# Fitting a minibinder to an anti-sigma factor antagonist

The binder covers a mostly helical surface on an anti-sigma factor antagonist from Actinomycetes. Leucines and isoleucines form a hydrophobic patch there, bordered by arginines and small polar residues.

Target sequence: MTDSDLHLDIVETRGPLAVAAVRGEMDLHTTADFYPRATALIDDHPHVILDLSGITFCDSSGLNTLLRLRRHADENGGRLTLAAPTDRVMHILRLTGIDTVFPLYADVTEARAAQPPRPS

Starting minibinder, 68 residues: QNEEVIALMKAFIENSDLDSEEYKKARKLLKAFEAGNIPLVEKLIEEGEDDENLKDVYEFFRAAAKNQ

Folding the sequences together gives this model.
């Protein structure tokens, strides 16, 4: 179950925040291996920015996976933020209205700037 | 358009791990959405909020219904 065309690369971590880049196609064949890797990251860093600039395809399985991860982050007291979706991914997000259920930014820099540290 | 959204919804339901009762609920939701009956979509989601295995389906349809 490790031969996946969907890669999760941790770019940066800072306390409860992680920035991770995702590359490949989000479909039924790739999301089963991806989901546990992403939940493990969220368990360690409840606030995650997912850089989607490397995602070339996303179908209903990909959308489902993003929604499940959003719920997981919320349950951990954090938040899943999406950054830099490709035009193809953005089209599906807007078509389904799912773009309105995520903090969503044109690039990672904007996503980071919009996430001031919350006082504890 | 609506045709593309409906195709995504159908694929979402078919790729969900639902038993026969859950599948019937999801199909009823799809038919309501296909008919453009957004109030019925919202009512069906509200009535089924306790269905653990349908949470993802409901969240998808709720987002799509708001986008109409």
């Amino acid at each position: 179950m490790t031969d996946s065309d969907l890669h999760l690369d941790i770019v940066e971590t800072r306390g409860p925040l992680a920035v991770a880049a995702v590359r490949g196609e989000m479909d039924l064949h790739t999301t089963a291996d991806f989901y546990p890797r992403a939940t493990a990251l969220i368990d360690d860093h409840p606030h995650v920015i997912l850089d989607l600039s490397g995602i070339t395809f996303c179908d209903s399985s990909g959308l489902n996976t993003l929604l499940r991860l959003r719920r997981h982050a919320d349950e951990n007291g954090g938040r899943l933020t999406l950054a830099a979706p490709t035009d193809r991914v953005m089209h599906i997000l807007r078509l389904t209205g799912i773009d309105t259920v995520f903090p969503l930014y044109a690039d990672v820099t904007e996503a980071r700037a919009a996430q001031p540290p919350r006082p504890s | 358009q609506n045709e593309e959204v409906i195709a995504l919804m159908k694929a979402f339901i078919e790729n969900s791990d639902l038993d026969s009762e859950e599948y019937k609920k999801a199909r009823k939701l799809l038919k309501a959405f296909e008919a453009g009956n957004i109030p019925l979509v919202e009512k069906l989601i509200e009535e089924g909020e306790d269905d653990e295995n349908l949470k993802d389906v409901y969240e998808f349809f709720r987002a799509a219904a708001k986008n109409q």

Binder helix 1 runs from target His91 and Leu95 to Ser60 and Asn64. Helix 4 reaches from target Arg70 and Arg71 across the patch to the loop at Gly97. All structures and changes in binding here are computational predictions, with nothing measured at the bench. Each step mutates the incumbent, the best binder so far.

## 1. Lys55Glu and Ala64Leu

Both mutations lie in helix 4, where Lys55 grazes target Arg71 and Ala64 shares a backbone hydrogen bond with target Thr96. Predicted affinity falls, and the starting design stays. The variant cannot be placed reliably, so contacts offer no explanation, though leucine may be too bulky where the backbones meet.

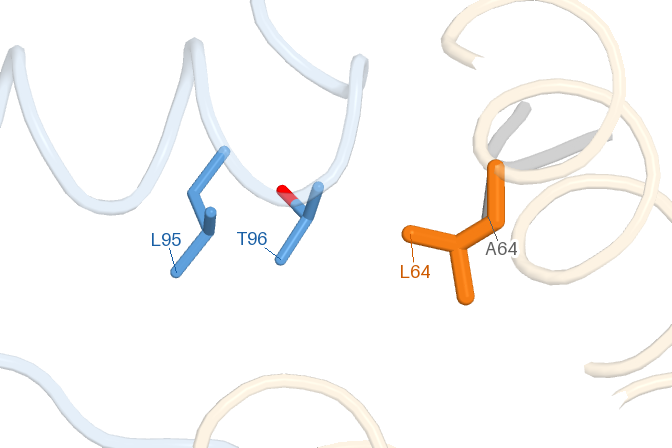
Ala64Leu beside target Leu95 and Thr96, with the old side chain gray, the new one orange and target residues blue. These views use one predicted model apiece and draw its polar contacts as dashes; the description keeps to bonds found in a majority of the models.

## 2. Val5Asp and Asn67Ala

Binder Val5 rests on target Leu95, while binder Asn67 hydrogen-bonds to the backbone of target Arg94 and Leu95 and lies against Gly97. The pair lowers predicted affinity. No dependable pose emerges, but a charge beside leucine and the removal of a hydrogen-bonding amide could each be costly.

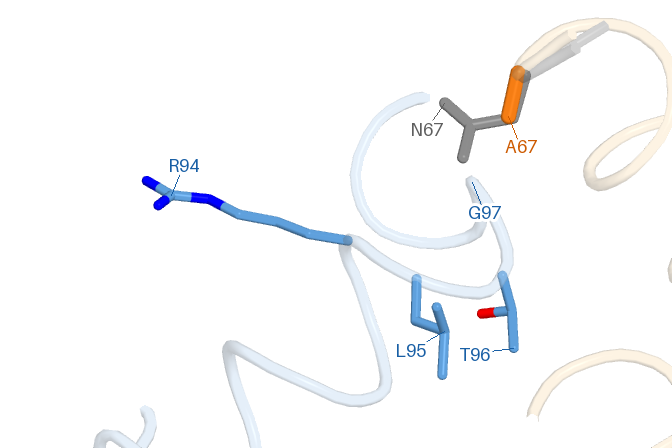
Asn67Ala, overlaid on the earlier pose, near target Arg94, Leu95 and Gly97.

## 3. Ala63Gln and Asn67Asp

Binder Ala63 lightly touches target Thr96, Gly97, Ile98 and Val101, a helical turn from the backbone bonds made by binder Asn67. Predicted affinity is lower, and the binding geometry is uncertain. Glutamine may not fit, and aspartate's side chain cannot donate hydrogen bonds to backbone carbonyls.

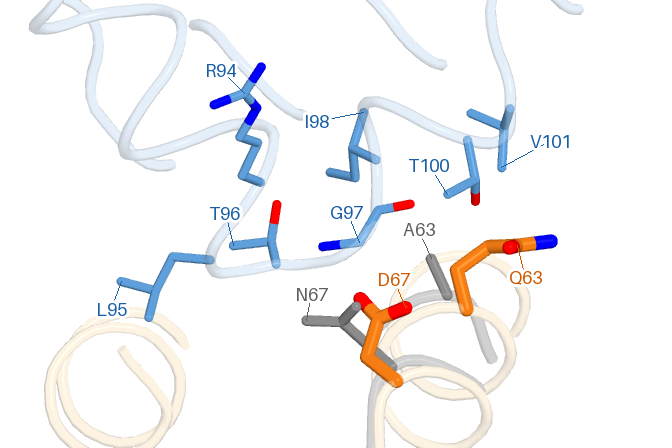
Ala63Gln and Asn67Asp, overlaid on the earlier pose, near target Arg94 through Ile98.

## 4. Val5Ser and Asn67His

These mutations replace the valine on target Leu95 and the asparagine bonded to the nearby target backbone. Again predicted affinity falls. Without a trustworthy pose, I can only suggest that serine offers too little nonpolar surface or that histidine mimics the amide poorly.

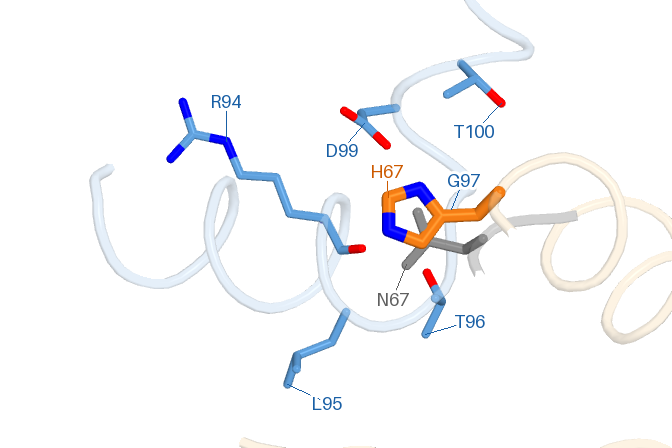
Asn67His beside target Arg94 through Gly97.

## 5. Ala11Gly and Lys55Tyr

Binder Ala11, in helix 1, just reaches target Ser60, and binder Lys55 skims target Arg71. Predicted affinity rises sharply, making this the incumbent.

Tyr55 lies against Arg71, while Gly11 remains marginal. Elsewhere, binder Phe12, Asn15 and Ser16 gain contacts with target Leu63, Ser61 and Asn64, respectively, and binder Glu59 loses target Leu67 and Arg71. An aromatic ring suits arginine's flat guanidinium group, and glycine may let helix 1 settle differently, but their contributions cannot be separated.

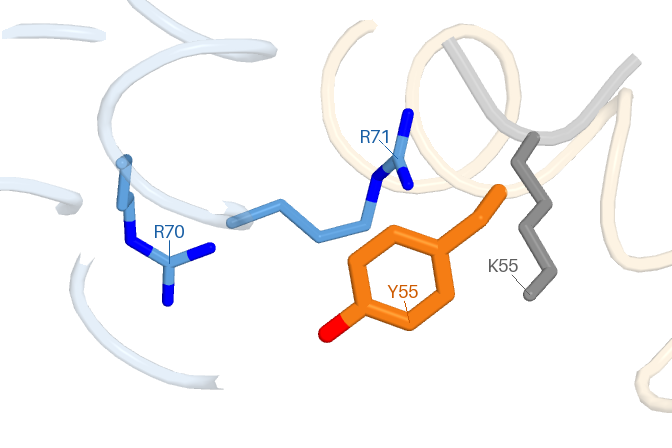
Lys55Tyr beside target Arg70 and Arg71.

## 6. Glu59Ile

Glu59, in binder helix 4, forms a salt bridge with target Arg70. With isoleucine, predicted affinity is higher, and the mutation is kept. Ile59 nestles against target Leu67 and Val101, although binder Phe60 loses touch with that leucine. Covering hydrophobic surface here is probably worth more than the salt bridge.

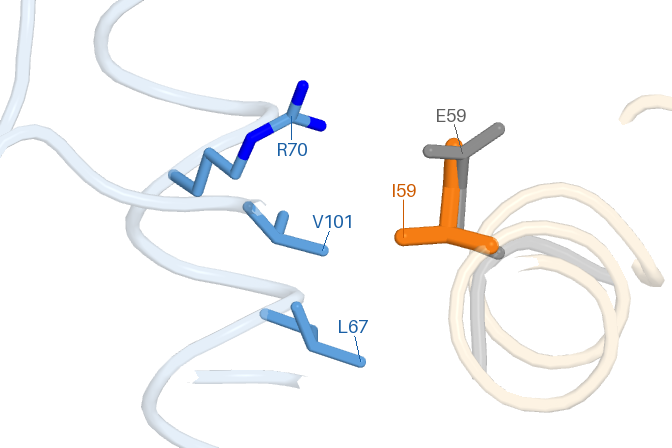
Glu59Ile among target Leu67, Arg70 and Val101.

## 7. Phe12Val

The ring of binder Phe12 sits against target Leu63, Asn64 and Leu67. Predicted affinity falls steeply. Val12 reaches only target Ser60, and binder Asn15, Ser16 and Ile59 lose contacts too. Valine seems too short to span the gap to the leucines, even though binder Phe60 regains target Leu67.

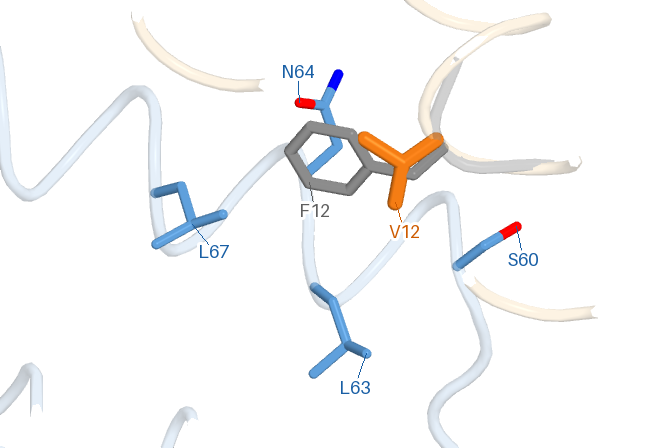
Phe12Val with target Ser60, Leu63, Asn64 and Leu67.

## 8. Phe12Ser and Ile59Glu

This step replaces the same ring along with binder Ile59, which covers target Leu67 and Val101. The result is a far lower predicted affinity. Ser12 hydrogen-bonds to target Asn64, and Glu59 touches Leu67 and recovers its bridge to target Arg70. Polar contacts apparently cannot repay the lost hydrophobic burial.

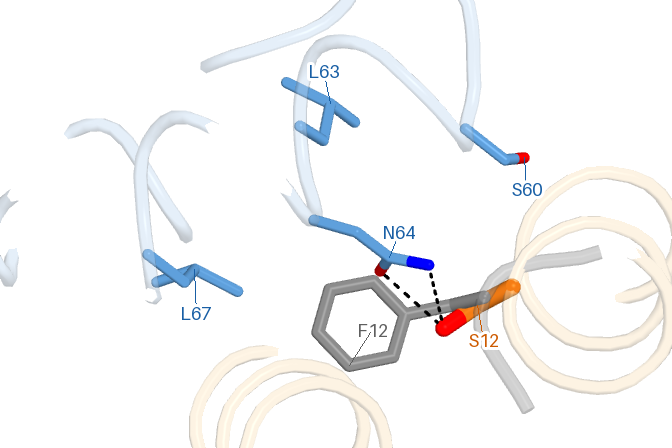
Phe12Ser facing target Ser60, Leu63, Asn64 and Leu67.

## 9. Gln1Met and Glu4Ile

At the binder's N terminus, Gln1 brushes target Leu95 and Glu4 leans on it. Predicted affinity falls. Ile4 keeps that contact, while Met1 finds no lasting partner, so the pair may simply add nonpolar surface that stays exposed.

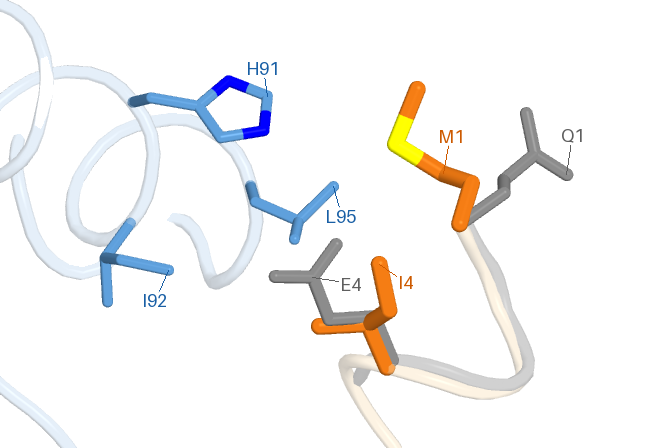
Gln1Met and Glu4Ile near target His91, Ile92 and Leu95.

## 10. Gly11Asp

Binder Gly11 makes only glancing contact with target Ser60. Aspartate gives a lower predicted affinity. It hardly engages Ser60 either, and packing is lost between binder Leu8 and target Asp59, and between binder Asn15 and target Ser61. Added bulk, or repulsion from Asp59, may nudge helix 1 away.

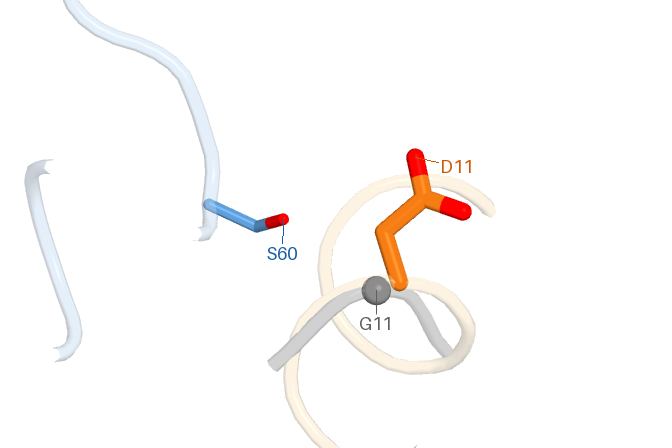
Gly11Asp beside target Ser60.

## 11. Gln1Arg and Asn67Met

Binder Gln1 is at the fringe of target Leu95, and binder Asn67 bonds to the backbone of target Arg94 and Leu95. Predicted affinity falls with this pair. Arg1 has no persistent contact, and Met67 still meets target Gly97 but makes neither hydrogen bond. Losing those bonds is the likelier cause, though it is not tested alone.

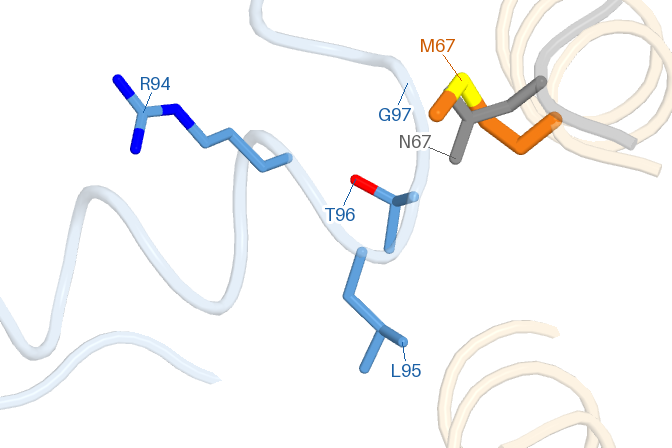
Asn67Met against target Arg94 through Gly97.

## 12. Val5Leu and Asp56Asn

Binder Val5 touches target Leu95. In helix 4, Asp56 lies against target Leu67 and Arg68 and forms a salt bridge with Arg71. Predicted affinity rises, and both mutations enter the incumbent.

Leu5 reaches target Thr96 as well as Leu95, while Asn56 retains only Leu67. Binder Glu52 takes over the bridge to Arg71, binder Glu4 hydrogen-bonds to target His91, and binder Phe60 returns to Leu67. Leucine's longer reach, the rearrangement around Arg71, or both could account for the gain.

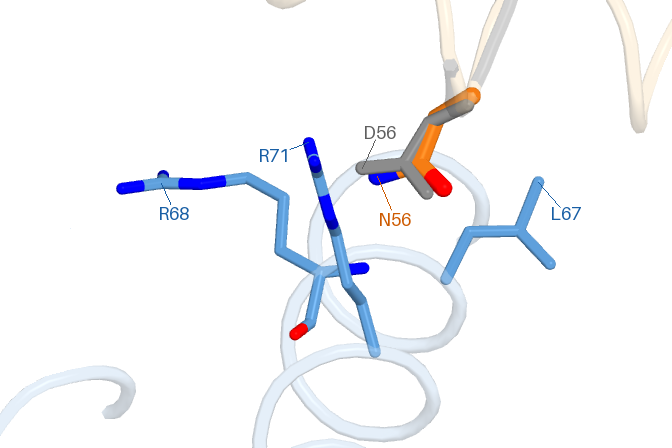
Asp56Asn with target Leu67, Arg68 and Arg71.

## 13. Glu52Asp

Glu52, in binder helix 4, holds target Arg71 through a salt bridge and a backbone hydrogen bond. Predicted affinity is essentially unchanged, so glutamate stays. Asp52 makes both interactions, suggesting that the flexible arginine can accommodate a shorter acid.

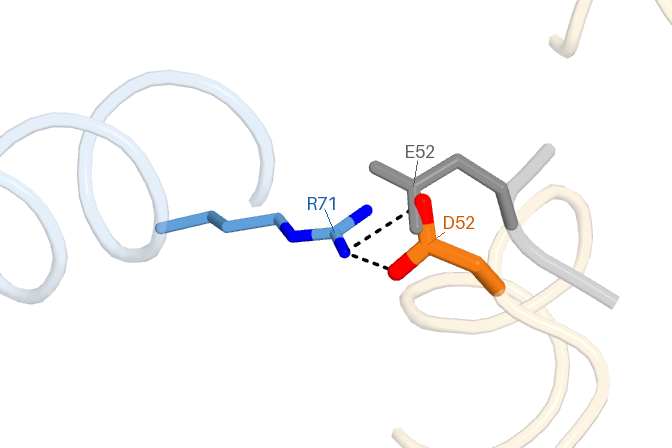
Glu52Asp beside target Arg71.

## 14. Phe12Trp and Asn15Thr

Binder Phe12 covers target Leu63, Asn64 and Leu67, and a turn along helix 1, Asn15 hydrogen-bonds to target Ser60 and Ser61. Predicted affinity is much lower.

Trp12 keeps the ring's partners and adds hydrogen bonds, but Thr15 scarcely reaches the serines. Binder Ser16 also loses its bond to Asn64, and binder Phe60 leaves both leucines. The larger ring may wedge the interface apart, or the missing asparagine bonds may dominate.

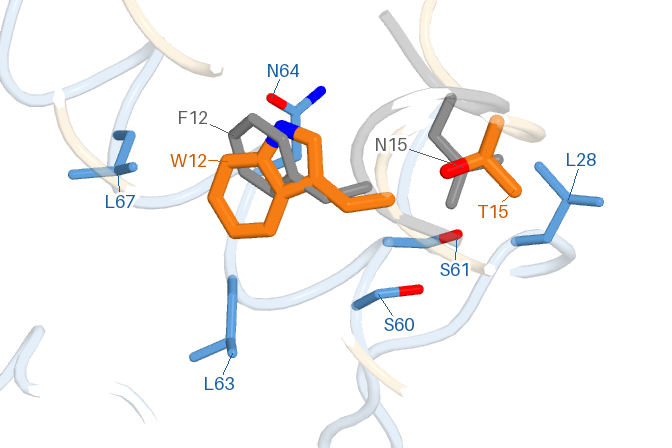
Phe12Trp and Asn15Thr with target Ser60, Ser61, Leu63, Asn64 and Leu67.

## 15. Leu8Pro and Phe12Ile

Binder Leu8 contacts target Asp59, Ser60 and Ile92, next to where binder Phe12 meets the central leucines. A large fall in predicted affinity follows, with no reliable pose to inspect. Proline probably disrupts helix 1, and isoleucine may lack the reach of the ring.

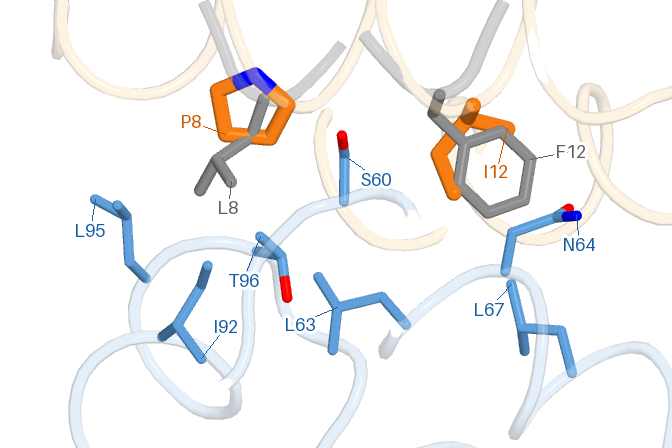
Leu8Pro and Phe12Ile near target Ser60, Leu63, Leu67 and Ile92.

## 16. Leu8Tyr and Glu52Trp

Aromatic residues replace binder Leu8, on target Asp59, Ser60 and Ile92, and binder Glu52, the acid paired with target Arg71. Predicted affinity is lower. Tyr8 adds target Leu63 and Leu95 to its contacts. Trp52 keeps the backbone bond and lies against target Arg71 and Glu75, but gives up the salt bridge. That loss, or burial of the tyrosine hydroxyl, may outweigh the extra packing.

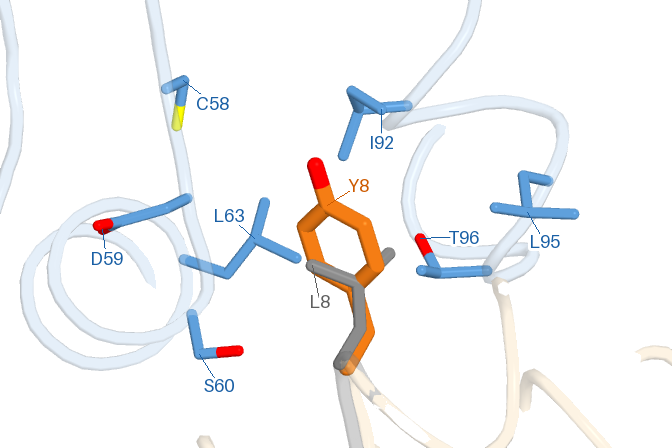
Leu8Tyr among target Asp59, Ser60, Leu63, Ile92 and Leu95.

## 17. Leu5Ile and Ala64Val

Binder Leu5 spans target Leu95 and Thr96, and binder Ala64 bonds to the backbone of that threonine. Predicted affinity falls. Ile5 loses Thr96, whereas Val64 keeps its bond and, along with binder Asn67, gains packing there. The contacts give no clear answer, though both new residues are beta-branched and may suit their helices less well.

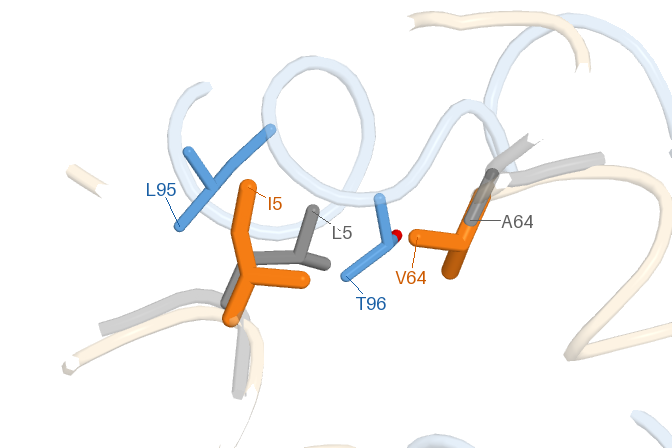
Leu5Ile and Ala64Val beside target Leu95 and Thr96.

## 18. Phe60Leu

From binder helix 4, Phe60 contacts target Leu63, Leu67, Thr96 and Ile98. Predicted affinity holds about level, and the incumbent stays. Leu60 retains only Thr96 and Ile98, which suggests that the ring's reach to the leucines is dispensable here.

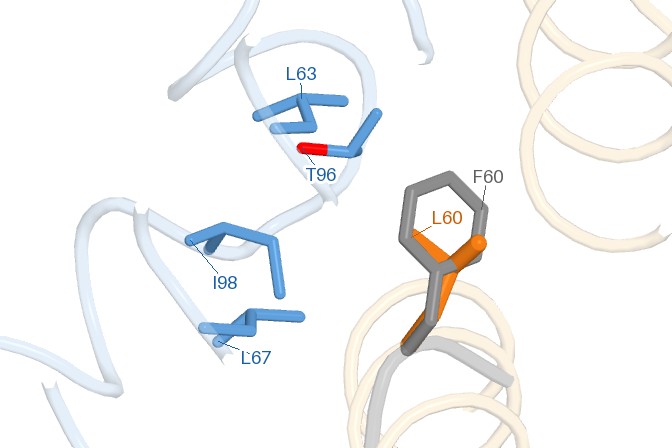
Phe60Leu among target Leu63, Leu67, Thr96 and Ile98.

## The final design and what the target wants

The best design is the incumbent from step 12, carrying Val5Leu, Ala11Gly, Lys55Tyr, Asp56Asn and Glu59Ile. Its predicted affinity is far higher than the starting design's, and its interface is modelled with confidence.

Final sequence: QNEELIALMKGFIENSDLDSEEYKKARKLLKAFEAGNIPLVEKLIEEGEDDENLYNVYIFFRAAAKNQ

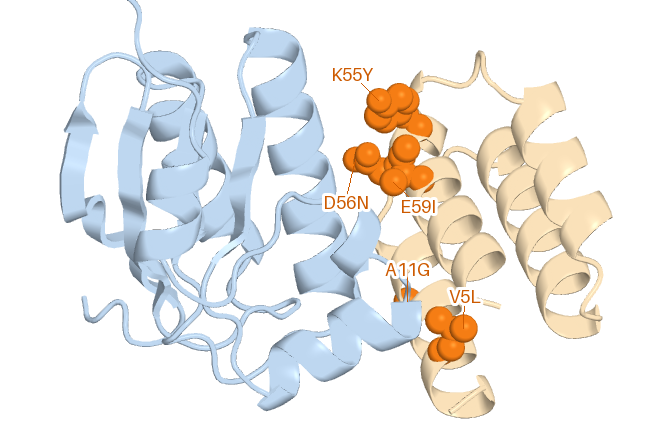
The final complex, with the target pale blue, the binder pale orange and side chains changed from the start as orange spheres.

The predictions favor well-fitted hydrophobic side chains over the target's central patch. On the binder, that means phenylalanine at 12, isoleucine over glutamate at 59, and either phenylalanine or leucine at 60. Leucines at 5 and 8 also look preferable, though that evidence comes from paired mutations.

Around the rim, the favored design meets target Arg71 with binder Tyr55 and an acid of either length at 52, with Asn56 alongside. It keeps binder Asn15 and Ser16 for hydrogen bonds to target Ser60, Ser61 and Asn64, and binder Asn67 for the backbone of target Arg94 and Leu95. Binder positions 11 and 64 stay small.

The predictions argue against shrinking Phe12 or putting aspartate at 11 and, less directly, against replacing Asn67 or placing proline in helix 1. They also discourage added bulk that comes at the expense of existing hydrogen bonds or the salt bridge to target Arg71.